Mutating a minibinder against a Gimesia DUF2147 protein

Our target was a DUF2147 domain-containing protein from Gimesia.

Target sequence: MKRMQIVFLLLLLVSPTLAAEPAPEEDYRAVAGKWTRNDQTSNGSPLQVEQEISSKKSIVRVFDLNGKLVHEHQARFQLQRMEQVNVFIYFDLEVTAGPNKGKRQPQPRSFAYRIRNNQFIQIEGLLKEDPSPARFLIWWKKTPPQPDA

Starting binder sequence: DEEISEEVIEALESLIKIIEKNKDKADESFLEKMLKILFQIVRIMYKNGLLNNPKLIRLVLRFISKLFELAEQIQESQ

All structures here were modeled, and every effect on binding is a computed estimate, untested by experiment.

We begin with L61I. Leu61, on the binder's third helix, rested against the target's Met82 and Val85. For the complex, this was predicted to be a strongly affinity-reducing change. Isoleucine kept only Val85, and the binder's Arg58 and Ser65 lost contacts too. Branching close to the backbone probably suited this spot poorly.

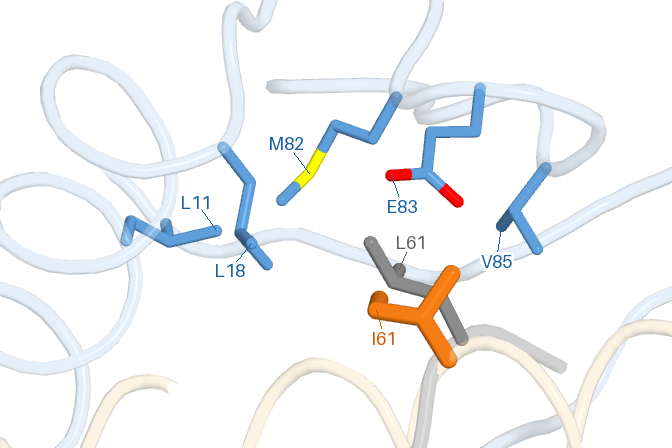
L61I near target Met82, Glu83 and Val85, with the old side chain gray, the new one orange and target residues blue. In every panel, a dashed line is a polar contact in that particular model; only those that persist from model to model count as bonds in the text.

The next candidate was L38M, on the second helix, where leucine lay against target Leu126. Here the mutation sharply lowered predicted binding. Methionine still reached Leu126, but the binder's Phe39 came away from target Ser132, Pro133 and Ala134. The longer chain may have unsettled its neighbor.

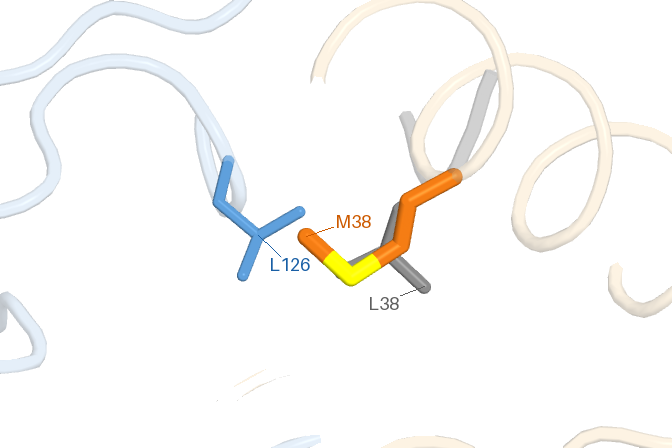
L38M beside target Leu126.

E72D shortened a third-helix glutamate that touched target Arg114 and Arg116 and formed a salt bridge with the former. Relative to the parent, our best design so far, predicted affinity fell. Aspartate bridged to both arginines but no longer packed against Arg114, and binder Ser65 and Gln75 lost contacts. Pairing through a shorter chain may have tugged the helix out of position.

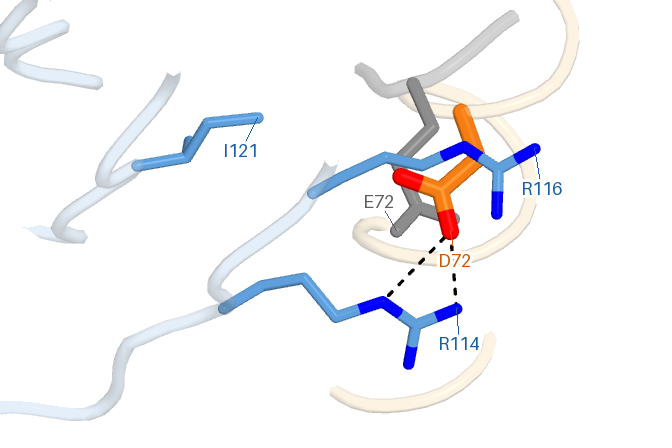
E72D with target Arg114, Arg116 and Ile121.

L38I+R43H changed the leucine facing target Leu126 and a second-helix arginine that grazed the target loop from Lys128 to Pro131. The pair was computed to be strongly affinity-reducing. Ile38 hardly reached Leu126, His43 met target Met4, and binder Phe39 exchanged loop contacts for Met4 as well. That suggests a rearranged interface, though we cannot divide the blame.

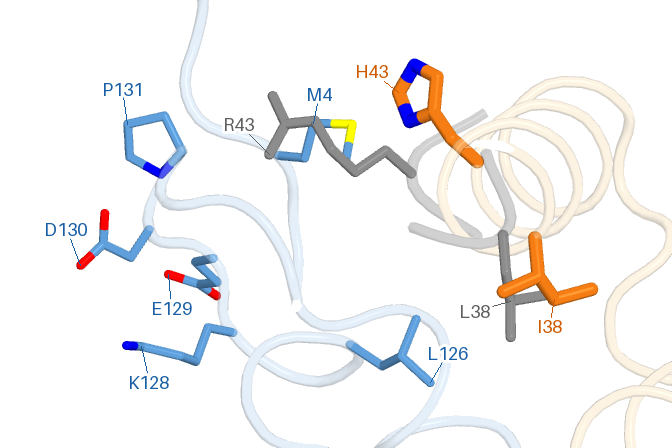
L38I+R43H with target Met4, Leu126 and Lys128 through Pro131.

R43D reversed the charge of that same arginine at the loop's edge. Here modeled binding dropped steeply. Aspartate formed a salt bridge with target Arg3, and the binder gained contacts near the target's N-terminus while its Leu38 and Phe39 lost some on the loop. An acid may be unwelcome near target Glu129 and Asp130.

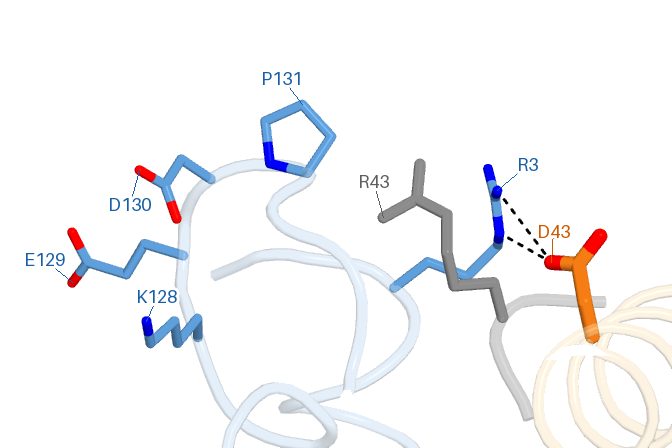
R43D with target Arg3 and Lys128 through Pro131.

L61F put a ring where leucine met target Met82 and Val85. For this variant, predicted affinity fell below the parent's. Phenylalanine kept both partners and added target Glu83, while binder Ser65 parted from target Gln84 and Arg114. The extra bulk perhaps changed how the helix sat.

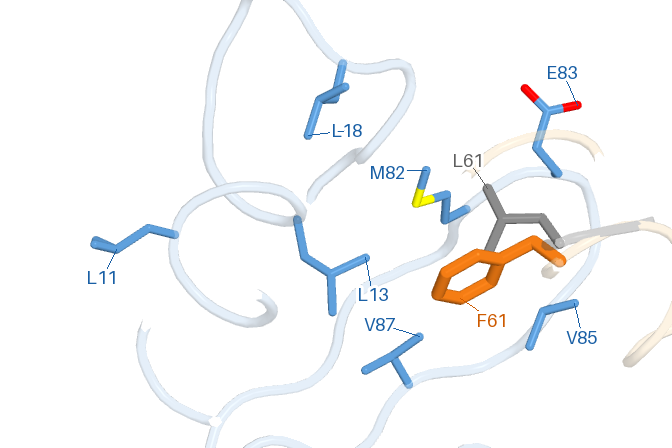
L61F among target Leu18, Met82, Glu83 and Val85.

L38A cut back the side chain that leaned on target Leu126. In the modeled complex, this was an affinity-reducing change. Alanine only brushed Leu126, so lost hydrophobic packing is the likely cause. Notice that the penalty was milder than with methionine: a gap may be easier to accommodate than an ill-fitting shape.

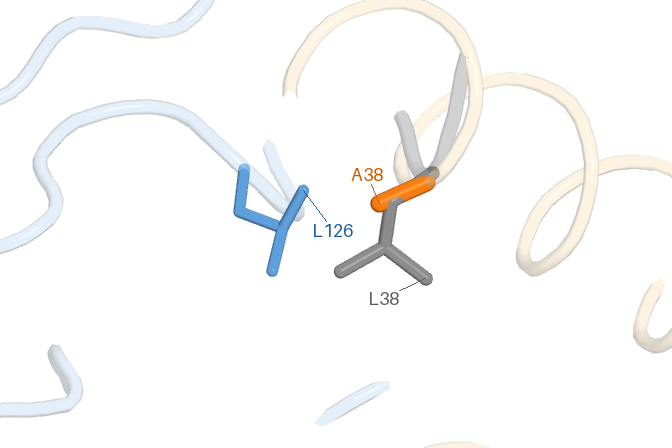
L38A beside target Leu126.

L67A trimmed a third-helix leucine that had only glancing contact with target Phe136. Here the mutation greatly lowered predicted binding. Alanine skimmed target Ile123, binder Leu35 lost Phe136, and binder Phe39 lost part of the loop. Leu67's own target contacts don't explain so large an effect; it may have braced the binder's helices.

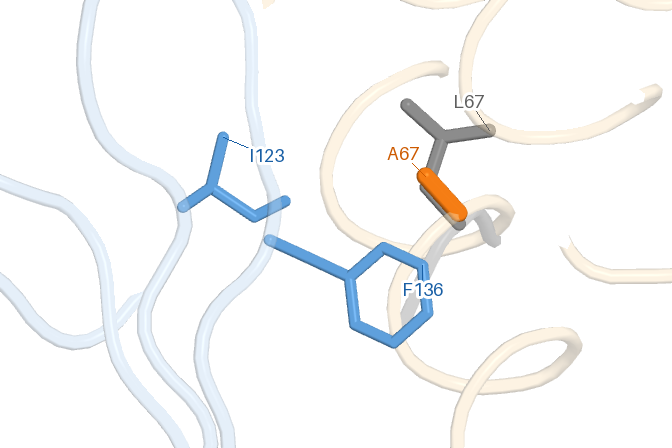
L67A with target Ile123 and Phe136.

Now take Y46M+A71Y. Tyr46, on the second helix, had no lasting target contact, while Ala71, on the third, touched target Phe136. Predicted affinity rose, and this candidate became the parent. Met46 just grazed target Lys128, whereas Tyr71 lay against target Gln119, Ile121 and Ile138 and hydrogen-bonded to Gln119, which binder Gln75 released. Covering more of the target's strands plausibly helped, but neither mutation was tried alone.

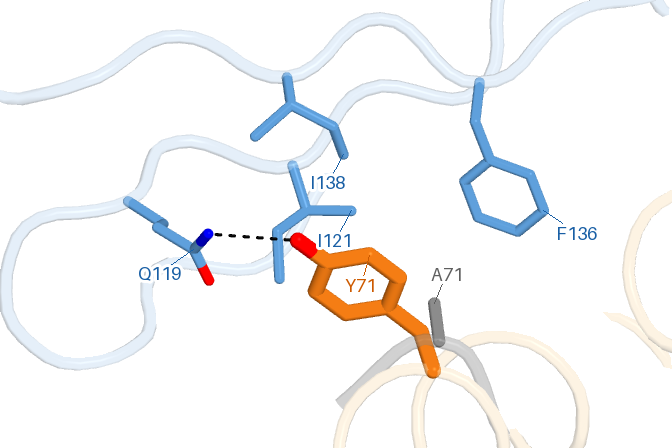
A71Y with target Gln119, Ile121, Phe136 and Ile138.

On that parent came F68M+E72Q. Phe68, on the third helix, sat among target Ala112, Tyr113, Arg114, Ile121, Ile123 and Phe136, and binder Glu72 paired with Arg114. Together the mutations were predicted to be affinity-reducing. Met68 kept most of the patch but lost Phe136, Gln72 offered a hydrogen bond instead of the salt bridge, and binder Tyr71 left target Gln119 and Ile138. The missing ring, the missing charge or both could be responsible.

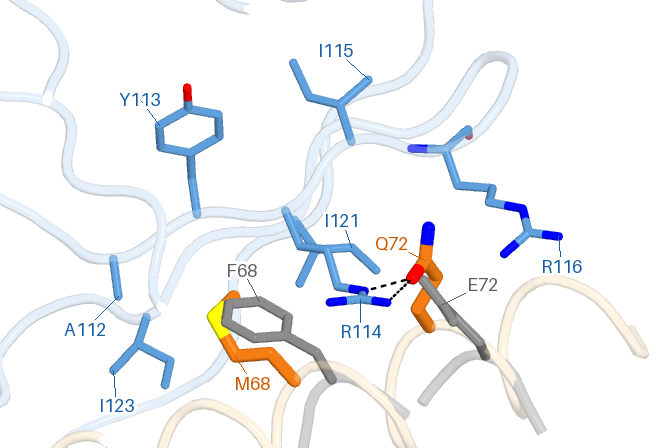
F68M+E72Q with target Ala112 through Arg116, Ile121 and Ile123.

L35A shrank a second-helix leucine that spanned target Ala134, Arg135 and Phe136. Here computed binding was much lower. Alanine reached only Ala134, and binder Phe39 slipped from target Ser132 and Pro133. Leucine's length seems to have secured the place where the target's loop runs into a strand.

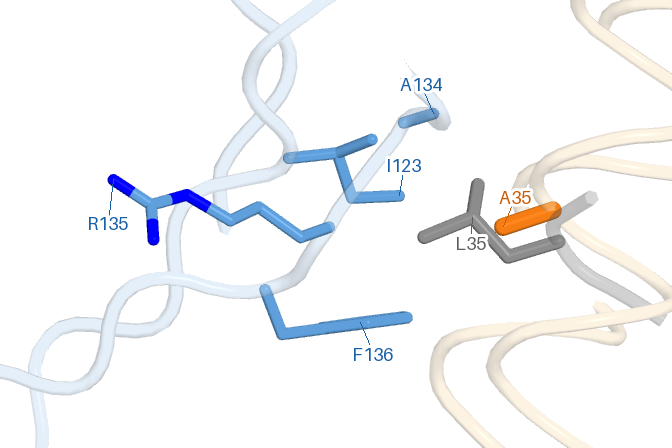
L35A with target Ile123, Ala134, Arg135 and Phe136.

Q75D replaced a glutamate near the end of the third helix, by now only lightly touching target Arg116 and Gln119. Predicted affinity stayed about level, and the parent was retained. Both Asp75 and binder Glu76 formed salt bridges with Arg116. The cost of taking water away from those charges may have offset their attraction.

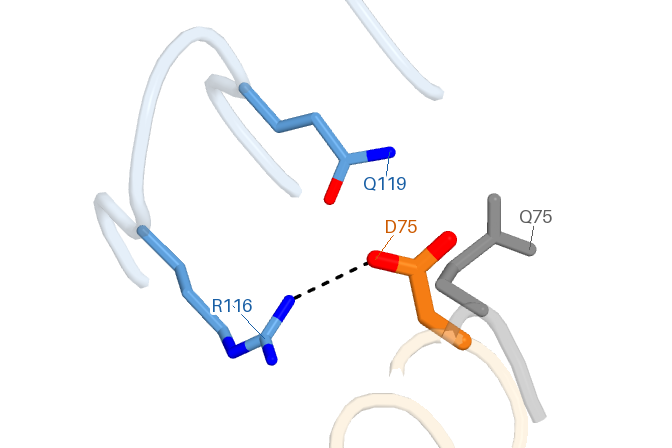
Q75D with target Arg116 and Gln119.

F39K exchanged the second-helix phenylalanine lying across target Leu126, Lys128 and Pro131 through Ala134. For the complex, this was predicted to be an affinity-enhancing change, and it was carried forward. Lysine still lay along Leu126 and now hydrogen-bonded to the target backbone at Gly125, Lys128, Asp130 and Ser132. The loop probably presents carbonyl oxygens, which an ammonium group can satisfy and a phenyl ring can only cover.

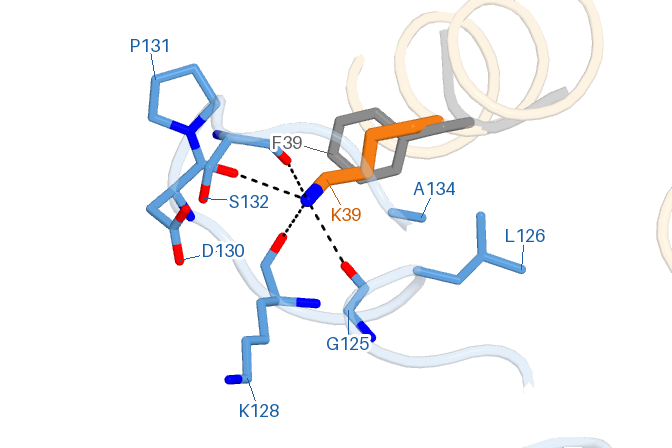
F39K with target Gly125, Leu126, Lys128, Asp130 and Ser132.

Next came R43Q+F68V. In the new parent, Arg43 touched target Pro131 and hydrogen-bonded to the backbone of target Glu129, while binder Phe68 occupied its patch on the strands. Here the mutations lowered predicted binding severely. Gln43 kept the hydrogen bond but lost Pro131, and Val68 retained only target Arg114. The vacated patch is the likelier cause, although this candidate cannot isolate it.

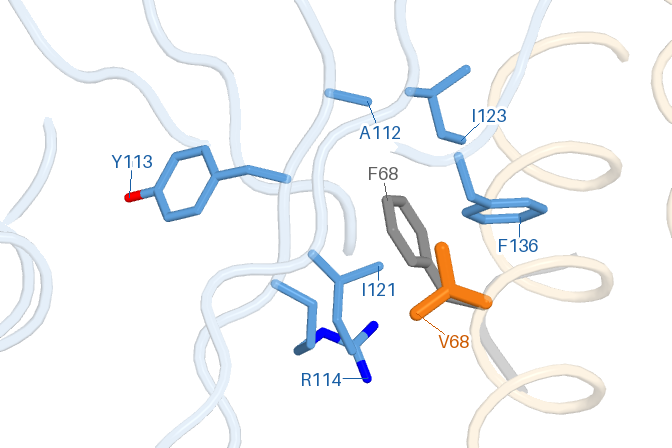
F68V with target Ala112, Tyr113, Arg114, Ile121, Ile123 and Phe136.

I64Y+E72W placed aromatic rings on the third helix, where Ile64 touched target Leu126 and Glu72 now paired with both target Arg114 and Arg116. Expected affinity fell far below the parent's. Tyr64 added target Ala112 and Ile123, and Trp72 added target Ile115, Ile121 and a hydrogen bond to Gln119, giving up the salt bridges. Crowding by either ring may have outweighed the wider contact.

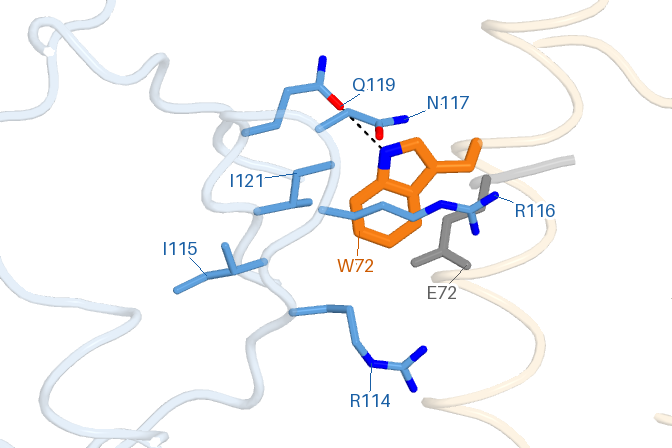
E72W with target Arg114, Ile115, Arg116, Gln119 and Ile121.

S65D introduced an acid at a third-helix serine that scarcely reached target Val85 and Arg114. This was modeled as a roughly affinity-neutral change and was not kept. Aspartate met target Gln84 and formed a salt bridge with Arg114. That arginine already had a partner in binder Glu72, so another perhaps added little.

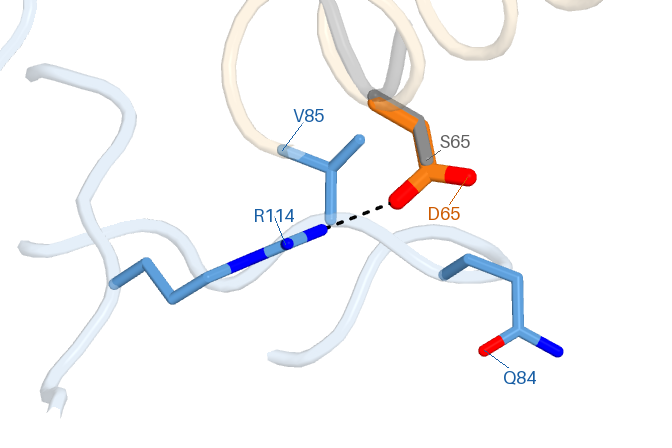
S65D with target Gln84, Val85 and Arg114.

I57M altered an isoleucine early in the third helix that nestled against target Phe8, Leu12 and Leu18. Here predicted binding held about steady, and the parent stood. Methionine kept only Leu18, and binder Glu72 lost its salt bridge to target Arg116. Apparently those lost contacts contributed little.

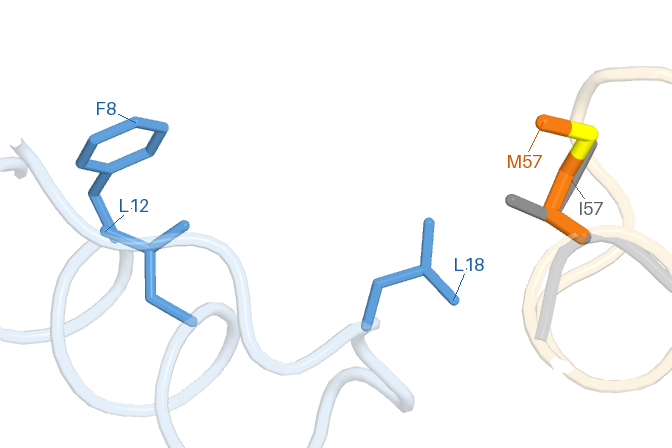
I57M with target Phe8, Leu12 and Leu18.

L61H+F68L changed the leucine on target Met82, Glu83 and Val85 together with the phenylalanine on the strand patch. Relative to the parent, predicted affinity fell sharply. His61 kept Met82 and Val85, while Leu68 reached only target Arg114 and Ile123. A polar ring on a hydrophobic surface and a less well filled patch could each have contributed.

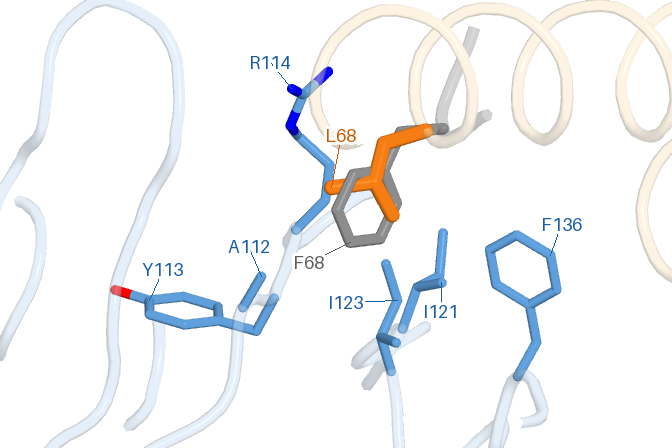
F68L with target Ala112, Tyr113, Arg114, Ile121, Ile123 and Phe136.

E72G removed the side chain that bridged to target Arg114 and Arg116. For the complex, the computed change was about affinity-neutral, and the parent was retained. Glycine hydrogen-bonded to Arg116 through its backbone, and binder Tyr71 lost target Phe136. The contacts don't fully explain this tolerance, but the salt bridges were probably worth less than they looked.

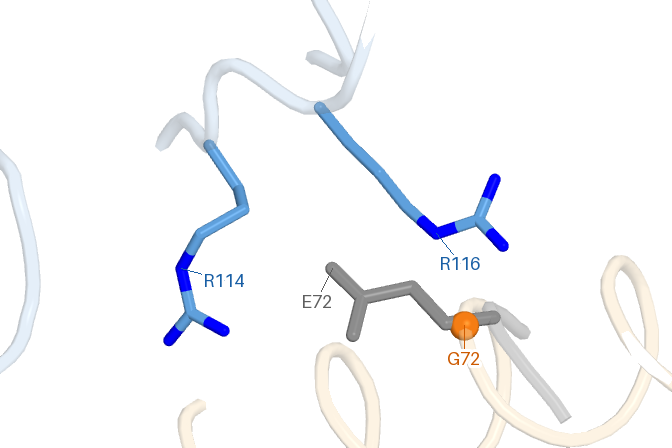
E72G with target Arg114 and Arg116.

The best design overall, then, carried F39K+Y46M+A71Y. It was predicted to bind far better than the starting binder, and its interface was modeled with confidence.

Final binder sequence: DEEISEEVIEALESLIKIIEKNKDKADESFLEKMLKILKQIVRIMMKNGLLNNPKLIRLVLRFISKLFELYEQIQESQ

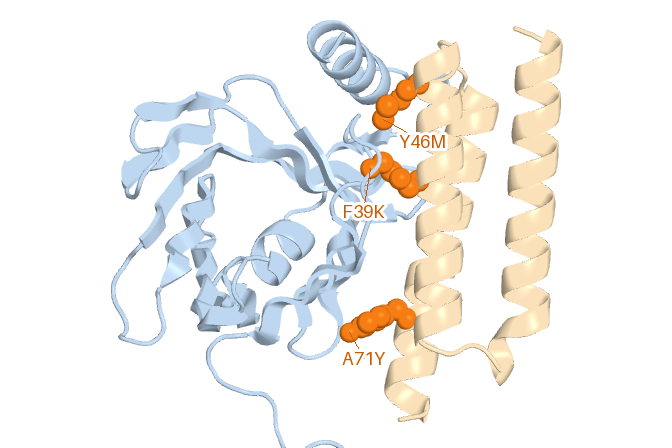
The final complex, with the target pale blue, the binder pale orange and the side chains changed by F39K+Y46M+A71Y as orange spheres.

So what does this target want from a binder? The predictions favor a hydrophobic face of well-matched shapes: Leu35 against target Ala134 through Phe136, Leu38 against target Leu126, and Leu61 against target Met82 and Val85, with binder Leu67 probably supporting them. They also favor keeping Phe68 on the strands around target Ile121 and Ile123, though its replacements always came with another mutation. At binder position 39 they favor lysine, donating hydrogen bonds to the target loop's backbone. Tyr71, over target Ile121, Phe136 and Ile138, was favored jointly with Met46, which ended up against target Leu127.

The predictions argue against shrinking or reshaping those leucines, putting an acid at binder position 43 or aspartate at 72, and adding large rings at 64 and 72 together. Extra salt bridges to target Arg114 and Arg116 brought no clear predicted gain, so the models favor attending first to hydrophobic fit and to the backbone of that loop.